User: What surface does this minibinder cover on its target, a cupin domain-containing protein from Streptomycetaceae?

Target: MHAFSWKHDELVHEPAYNTHARRIFPFPGVEEPFWGGAWVAVDPGETITPHAHDEKEIFFIVTGQGRWRLGDEVREVGYGDTLYMTPFVEHDLTNTGTERLVFVSIWWGGAEAVAKERAQWAERLGVAPEQPEQPEQPEQAEPTEAAAAEGTR

Starting binder: SKEELVLEALASVDRDVRFFRRLFAAARRRSRGGASARNVDRAAASFFEDLERPRGFFERLLRQVR

Predicted structure:
Amino acid sequence: MHAFSWKHDELVHEPAYNTHARRIFPFPGVEEPFWGGAWVAVDPGETITPHAHDEKEIFFIVTGQGRWRLGDEVREVGYGDTLYMTPFVEHDLTNTGTERLVFVSIWWGGAEAVAKERAQWAERLGVAPEQPEQPEQPEQAEPTEAAAAEGTR
Amino acid sequence: SKEELVLEALASVDRDVRFFRRLFAAARRRSRGGASARNVDRAAASFFEDLERPRGFFERLLRQVR
């Protein structure tokens, strides 16, 4: 049985994003899925570092309240809200409350992460790696370094 | 065996589909009063559209190792 809890201060400071967070995976002996996830907390008055990335991303707000920015759009959000981060659109989230703003982040579909996963499976099985149908320019699919958290998004 | 590893990966994808389907359904019920319903619908559509990618990949791997 593997578990951890944001309520027991098991989150780690992530200065690059101005958050405290902990990835859901890996768990020892558990195969990682095609998606990534994390518990994330933002301290009162703080803002997640604005960033953009090619991964699709969802926040499920578990507690607290904040101000969400997606490109030029701004909306107040809180407990029970689901926020979808459009790929390549800059976003941030500000804790406008007096308690920690806590959410679960789920991300998937980043081109680099998909290519890495496929290469790892090909190596694991001893088969030829799949060729991209088109010589895509993967290094152009992530135009901002703020979205380049390794294998996280 | 290699086939067993790939079949287990496919089964894991199917379990994730069932879990996220329930999760998005719960989120959708929570959003019934407002604009966040469109966010849930967009997120769900994008997530399940992308599920074809890992399923298709593992199905191709399965054919290679059989």
């Amino acid at each position: 049985m593997h578990a951890f809890s944001w309520k027991h201060d098991e989150l780690v400071h992530e200065p690059a994003y101005n958050t405290h967070a902990r990835r859901i995976f890996p768990f020892p002996g558990v195969e990682e899925p095609f998606w990534g996830g994390a518990w994330v907390a933002v301290d009162p008055g703080e803002t997640i570092t604005p960033h953009a990335h090619d991964e699709k991303e969802i926040f499920f707000i578990v507690t607290g309240q904040g101000r969400w920015r997606l490109g030029d759009e701004v909306r107040e959000v809180g407990y029970g809200d689901t926020l979808y981060m459009t790929p390549f659109v800059e976003h941030d989230l500000t804790n406008t409350g007096t308690e920690r703003l806590v959410f679960v982040s789920i991300w998937w579909g980043g081109a680099e992460a998909v290519a890495k996963e496929r290469a790892q499976w090909a190596e694991r099985l001893g088969v030829a790696p799949e060729q991209p149908e088109q010589p895509e320019q993967p290094e152009q699919a992530e135009p901002t370094e703020a979205a380049a958290a390794e294998g996280t998004r | 065996s290699k086939e067993e590893l790939v079949l287990e990966a496919l089964a894991s994808v199917d379990r994730d589909v069932r879990f996220f389907r329930r999760l998005f359904a719960a989120a959708r019920r929570r959003s019934r009063g407002g604009a966040s319903a469109r966010n849930v619908d967009r997120a769900a559509a994008s997530f399940f559209e992308d599920l074809e990618r890992p399923r298709g990949f593992f199905e191709r791997l399965l054919r290679q190792v059989r």

Reply: Its two helices cover a largely hydrophobic surface that spans the target's strands (I58, F60, T82, Y84, W108), a loop (F34, W35) and a helix (W121, L125). All structures and outcomes here are computational predictions, judged at the interface, rather than measurements. Each variant is compared with the reference, the best design so far, which is initially the starting binder.

User: What do the binder substitutions N39I and F58D do together?

Reply: The variant ranks far worse. In the binder's second helix, N39 rests against target W68 and F58 against target W121. The variant has no reliable placement, so its contacts are unknown. Putting a charge where two aromatic rings meet is plausibly costly, but either substitution could be responsible.

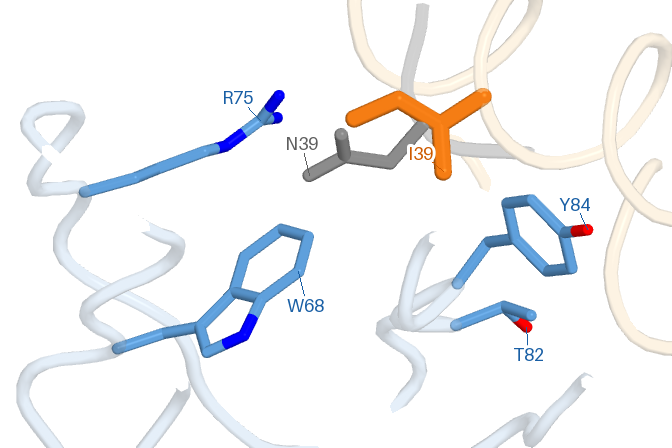
N39I is shown with the old side chain in gray, the new one in orange, and target W68, R75, T82 and Y84 in blue. These views use one predicted model apiece and draw its polar contacts as dashes; only those that persist from model to model count as bonds in the text.

User: What about L61V?

Reply: It comes out behind in the prediction. L61, in the binder's second helix, lies against target W121 and L125. The new pose is uncertain, but valine is shorter and less suited to helices, so it may fill that space poorly.

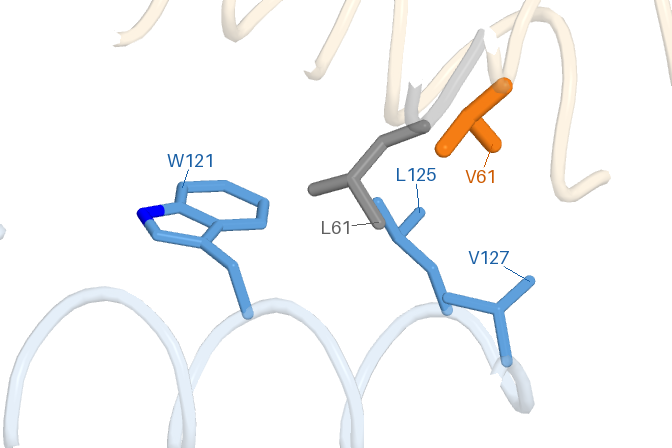
L61V is shown with target W121, L125 and V127.

User: And A35N?

Reply: Predicted affinity is essentially unchanged, and the starting binder remains the reference. Alanine and asparagine both only graze target R75 from the second helix, which suggests that neither contributes much.

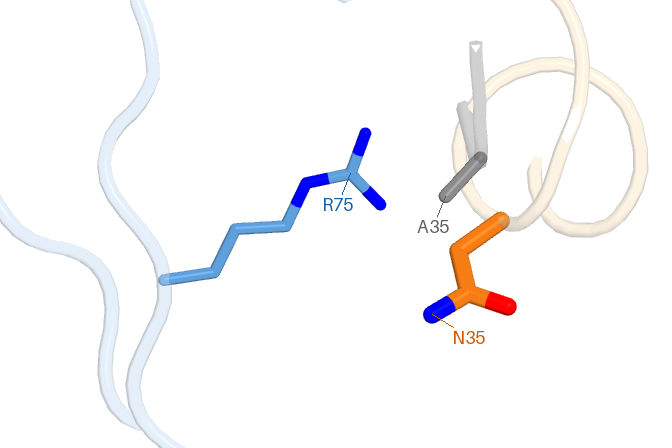
A35N appears near target R75, with the old binder laid onto the new pose.

User: How does L5Y with F24H fare?

Reply: The pair is expected to reduce affinity greatly. In the binder's first helix, L5 brushes target W121, R124 and L125, while F24 sits against target I58. No dependable pose emerges. Tyrosine may crowd the target helix, or the more polar histidine may be a poor partner for I58.

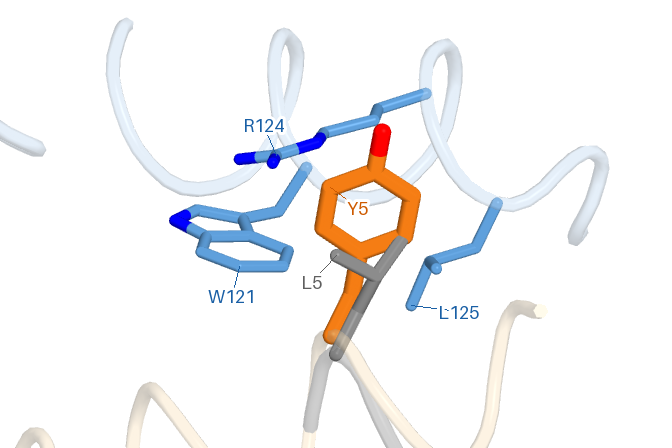
L5Y appears with target W121, R124 and L125, with the variant laid onto the earlier design's pose.

User: And L5F with F24H?

Reply: This also ranks far worse, with its contacts unresolved. Omitting the tyrosine hydroxyl brings no rescue. The shared F24H is a suspect, but both variants also put a ring at binder position 5, so neither isolates the cause.

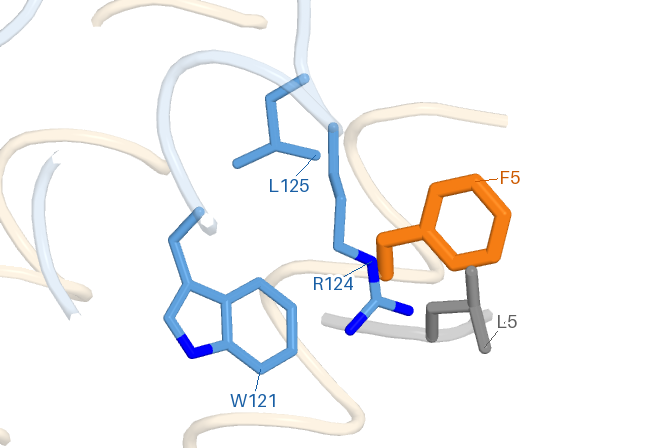
L5F is shown with target W121, R124 and L125.

User: What does A43K do?

Reply: Predicted affinity decreases sharply. A43, in the binder's second helix, tucks its methyl group against target I58 and Y84. The variant cannot be placed with confidence, but a long, charged lysine probably fits badly in that hydrophobic spot.

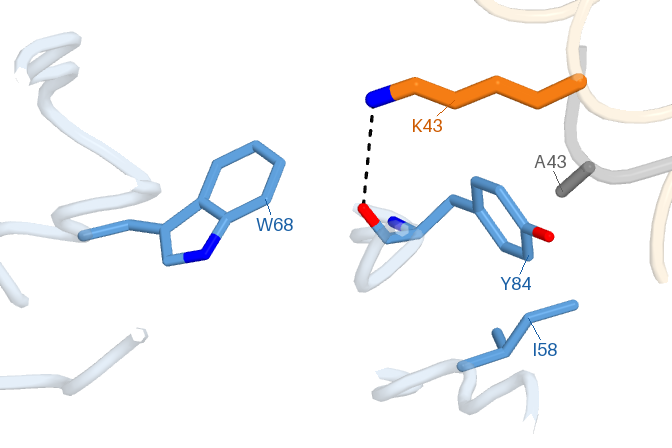
A43K is shown with target I58, W68 and Y84.

User: What about L23T with A43M?

Reply: The variant ranks worse. In the reference, L23 of the first helix meets target F60, and A43 meets target I58 and Y84. The new arrangement is unclear. Methionine may be too large despite being nonpolar, and threonine may cover F60 less well than leucine.

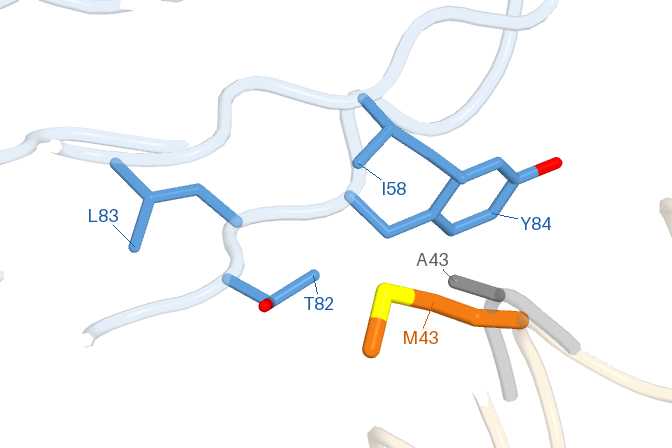
A43M is shown with target I58, T82, L83 and Y84.

User: How about F20S with V40N?

Reply: It comes out far behind in the prediction. Binder F20, in the first helix, contacts target W35 and I106, and V40, in the second, contacts target T82. There is no trustworthy new pose, but both substitutions replace hydrophobic surface with polar groups, which could undermine the packing.

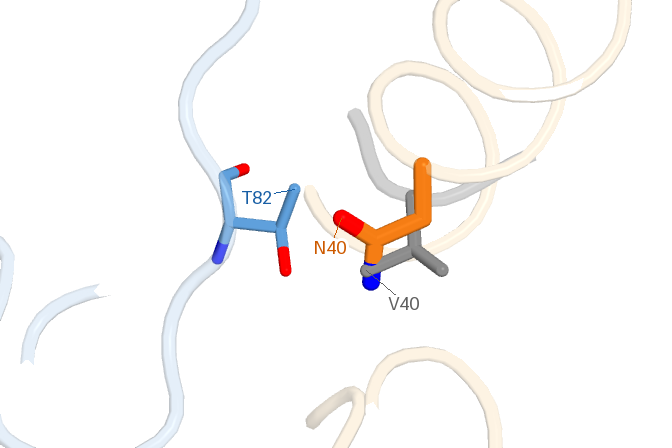
V40N is shown with target T82.

User: What happens with S46T and F57Y?

Reply: Predicted affinity increases, and this variant becomes the reference. Both sites are in the binder's second helix. T46 still lies against target Y84 but loses serine's hydrogen bond to it. Y57 keeps the contacts with target R118 and E130, loses the one with W121 in this model, and adds a hydrogen bond to the R118 backbone. Tyrosine's ability to both pack and hydrogen-bond may help, though the two substitutions are not tested separately.

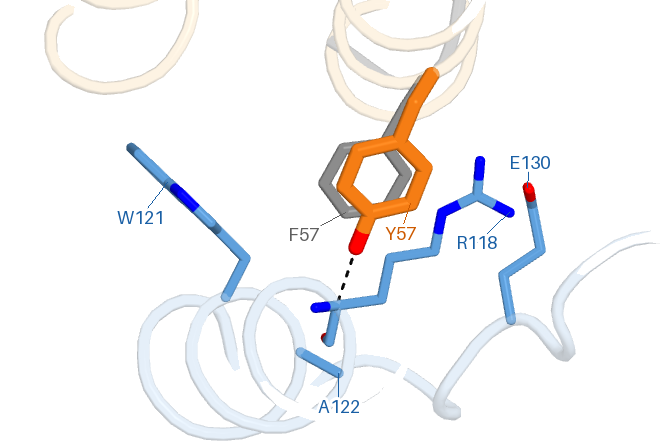
F57Y is shown with target R118, W121, A122 and E130.

User: What about A27R with L61I?

Reply: That pair ranks far worse. Binder A27, in the first helix, only skims target T82, while L61 lies on target W121 and L125. The variant's placement is unreliable. Arginine may be too bulky, or isoleucine's branching near the backbone may fit poorly, as valine's may.

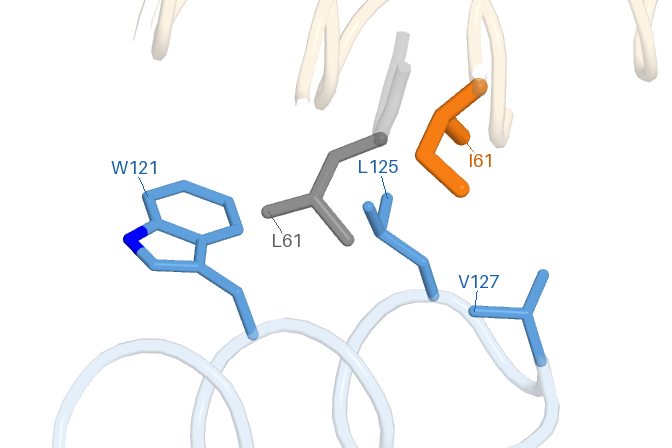
L61I is shown with target W121, L125 and V127.

User: And L23Y with N39W?

Reply: A large decrease in affinity is predicted. In the current reference, binder L23 touches target F60 and N39 hydrogen-bonds to the backbone of target T82. The new contacts cannot be established, but either larger ring could crowd the target's strands, and tryptophan lacks asparagine's amide.

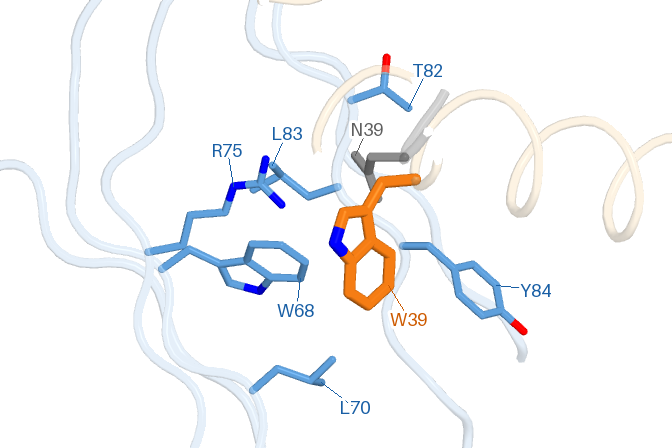
N39W is shown with target W68, L70, R75, T82, L83 and Y84.

User: What does R53K do?

Reply: It comes out ahead in the prediction and is carried forward. In the binder's second helix, R53 forms a salt bridge with target E133 while sitting near the positive charge of target K56. Lysine pairs with target E136 instead and remains near K56, which binder T46 now touches too. The smaller charged group may fit more easily, although the like charges stay close.

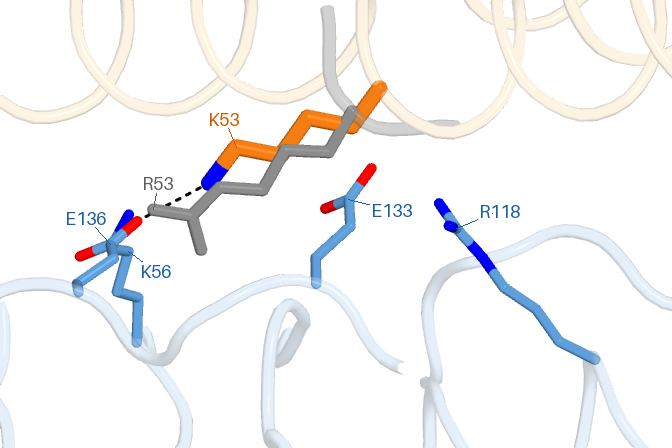
R53K is shown with target K56, R118, E133 and E136.

User: How does K2E fare?

Reply: It ranks better and joins the reference. K2, at the start of the binder's first helix, touches target L125 and hydrogen-bonds to its backbone. Glutamate keeps only the packing. Elsewhere, binder K53 is no longer close to target K56, which may ease repulsion, but the local contacts do not explain the gain.

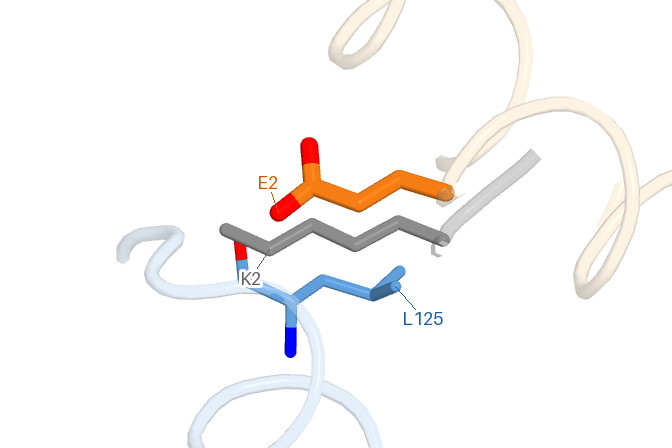
K2E is shown with target L125.

User: What about A35R with K53S?

Reply: The variant ranks about level, so neither substitution is kept. Binder A35 by now rests against target R75, and arginine keeps that contact while bringing like charges together. Binder K53 only grazes target R118 and E133, whereas serine hydrogen-bonds to R118. Binder L5 also loses its packing against target W121. These gains and losses may cancel.

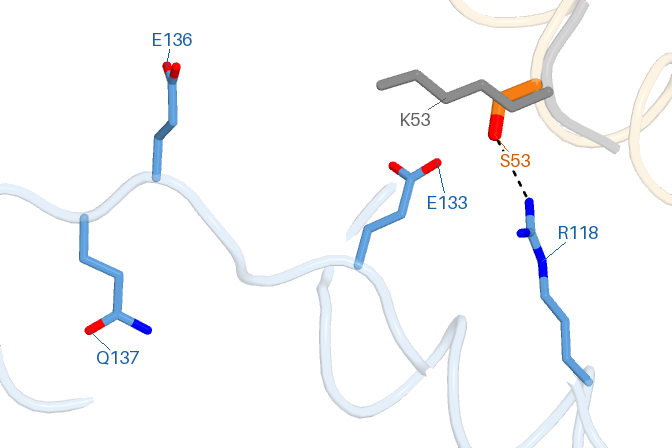
K53S is shown with target R118, E133, E136 and Q137.

User: And E2K with P54R?

Reply: Together they are expected to enhance affinity, and both are carried forward. Binder K2 regains its hydrogen bond to the backbone of target L125. In the second helix, R54 keeps proline's contact with target F34 and adds a salt bridge to target E117. Elsewhere, binder D16 loses its hydrogen bond to target W35, and binder F20 and F24 lose contact with target I106 and F60, respectively.

Since lysine at position 2 ranks behind glutamate in the earlier comparison, the new salt bridge or the removal of a helical proline is a plausible explanation. P54R is not tested alone, however.

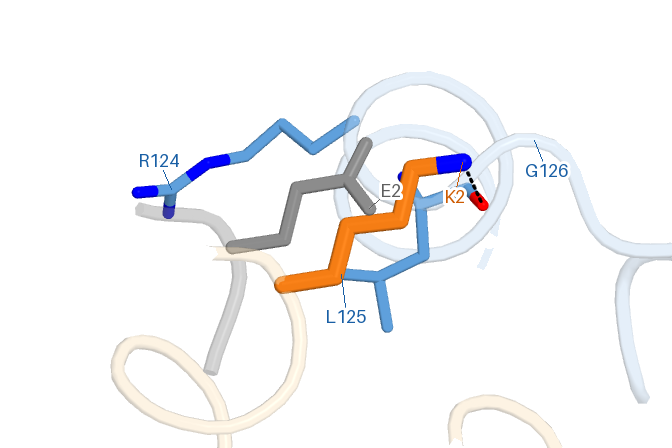
E2K is shown with target R124, L125 and G126.

User: What does Q64R do?

Reply: Predicted affinity stays about the same, so Q64 is retained. Near the end of the binder's second helix, both side chains touch target V127. Arginine adds a hydrogen bond to the backbone of target A128, but binder D50 loses its packing against target K56, possibly offsetting it.

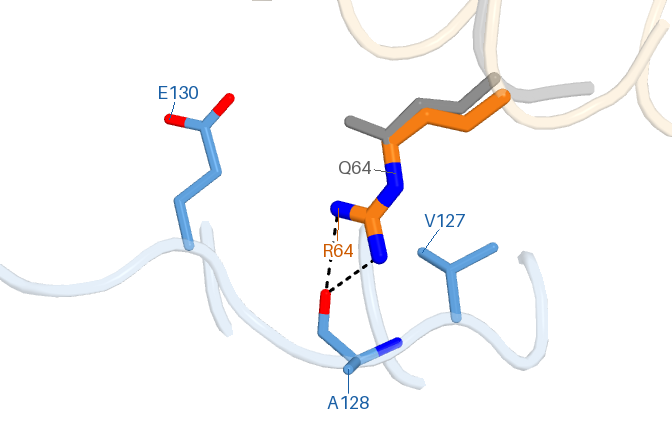
Q64R is shown with target V127, A128 and E130.

User: Which design ranks best overall?

Reply: The one carrying S46T, R53K, P54R and F57Y, with position 2 back at lysine. It ranks far better than the starting binder, and its interface is predicted with confidence.

Final binder: SKEELVLEALASVDRDVRFFRRLFAAARRRSRGGASARNVDRAAATFFEDLEKRRGYFERLLRQVR

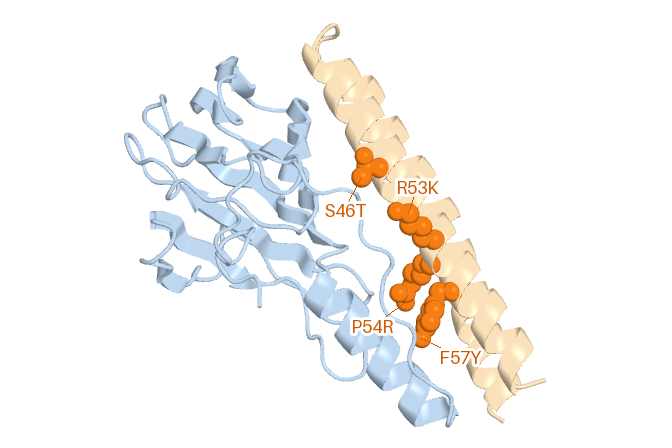
The whole final complex shows the target in pale blue and the binder in pale orange, with side chains that differ from the start as orange spheres.

User: What does this target want from a binder?

Reply: The predictions favor a closely fitted hydrophobic center. On the target's strands, binder L23 meets F60, F24 meets I58, V40 meets T82, and the small A43 fits against I58 and Y84. Binder F20 covers target W35, while F58 and L61 lie on target W121, with L61 also reaching L125. Single substitutions support alanine over lysine at 43 and leucine over valine at 61, whereas evidence for the others comes from pairs. Binder F47 against target F34 and W108, and the salt bridge from binder D50 to target K56, appear in both starting and final models but are untested.

Around that center, the favored design has threonine at 46, lysine at 53, arginine at 54 paired with target E117, and tyrosine at 57 bonded to the backbone of target R118. An extra hydrogen bond does not always improve the ranking, as Q64R shows. The predictions argue against bulk or charge at binder position 43, branching near the backbone at 61, large rings at 23 and 39 together, and combinations that make the hydrophobic contacts polar.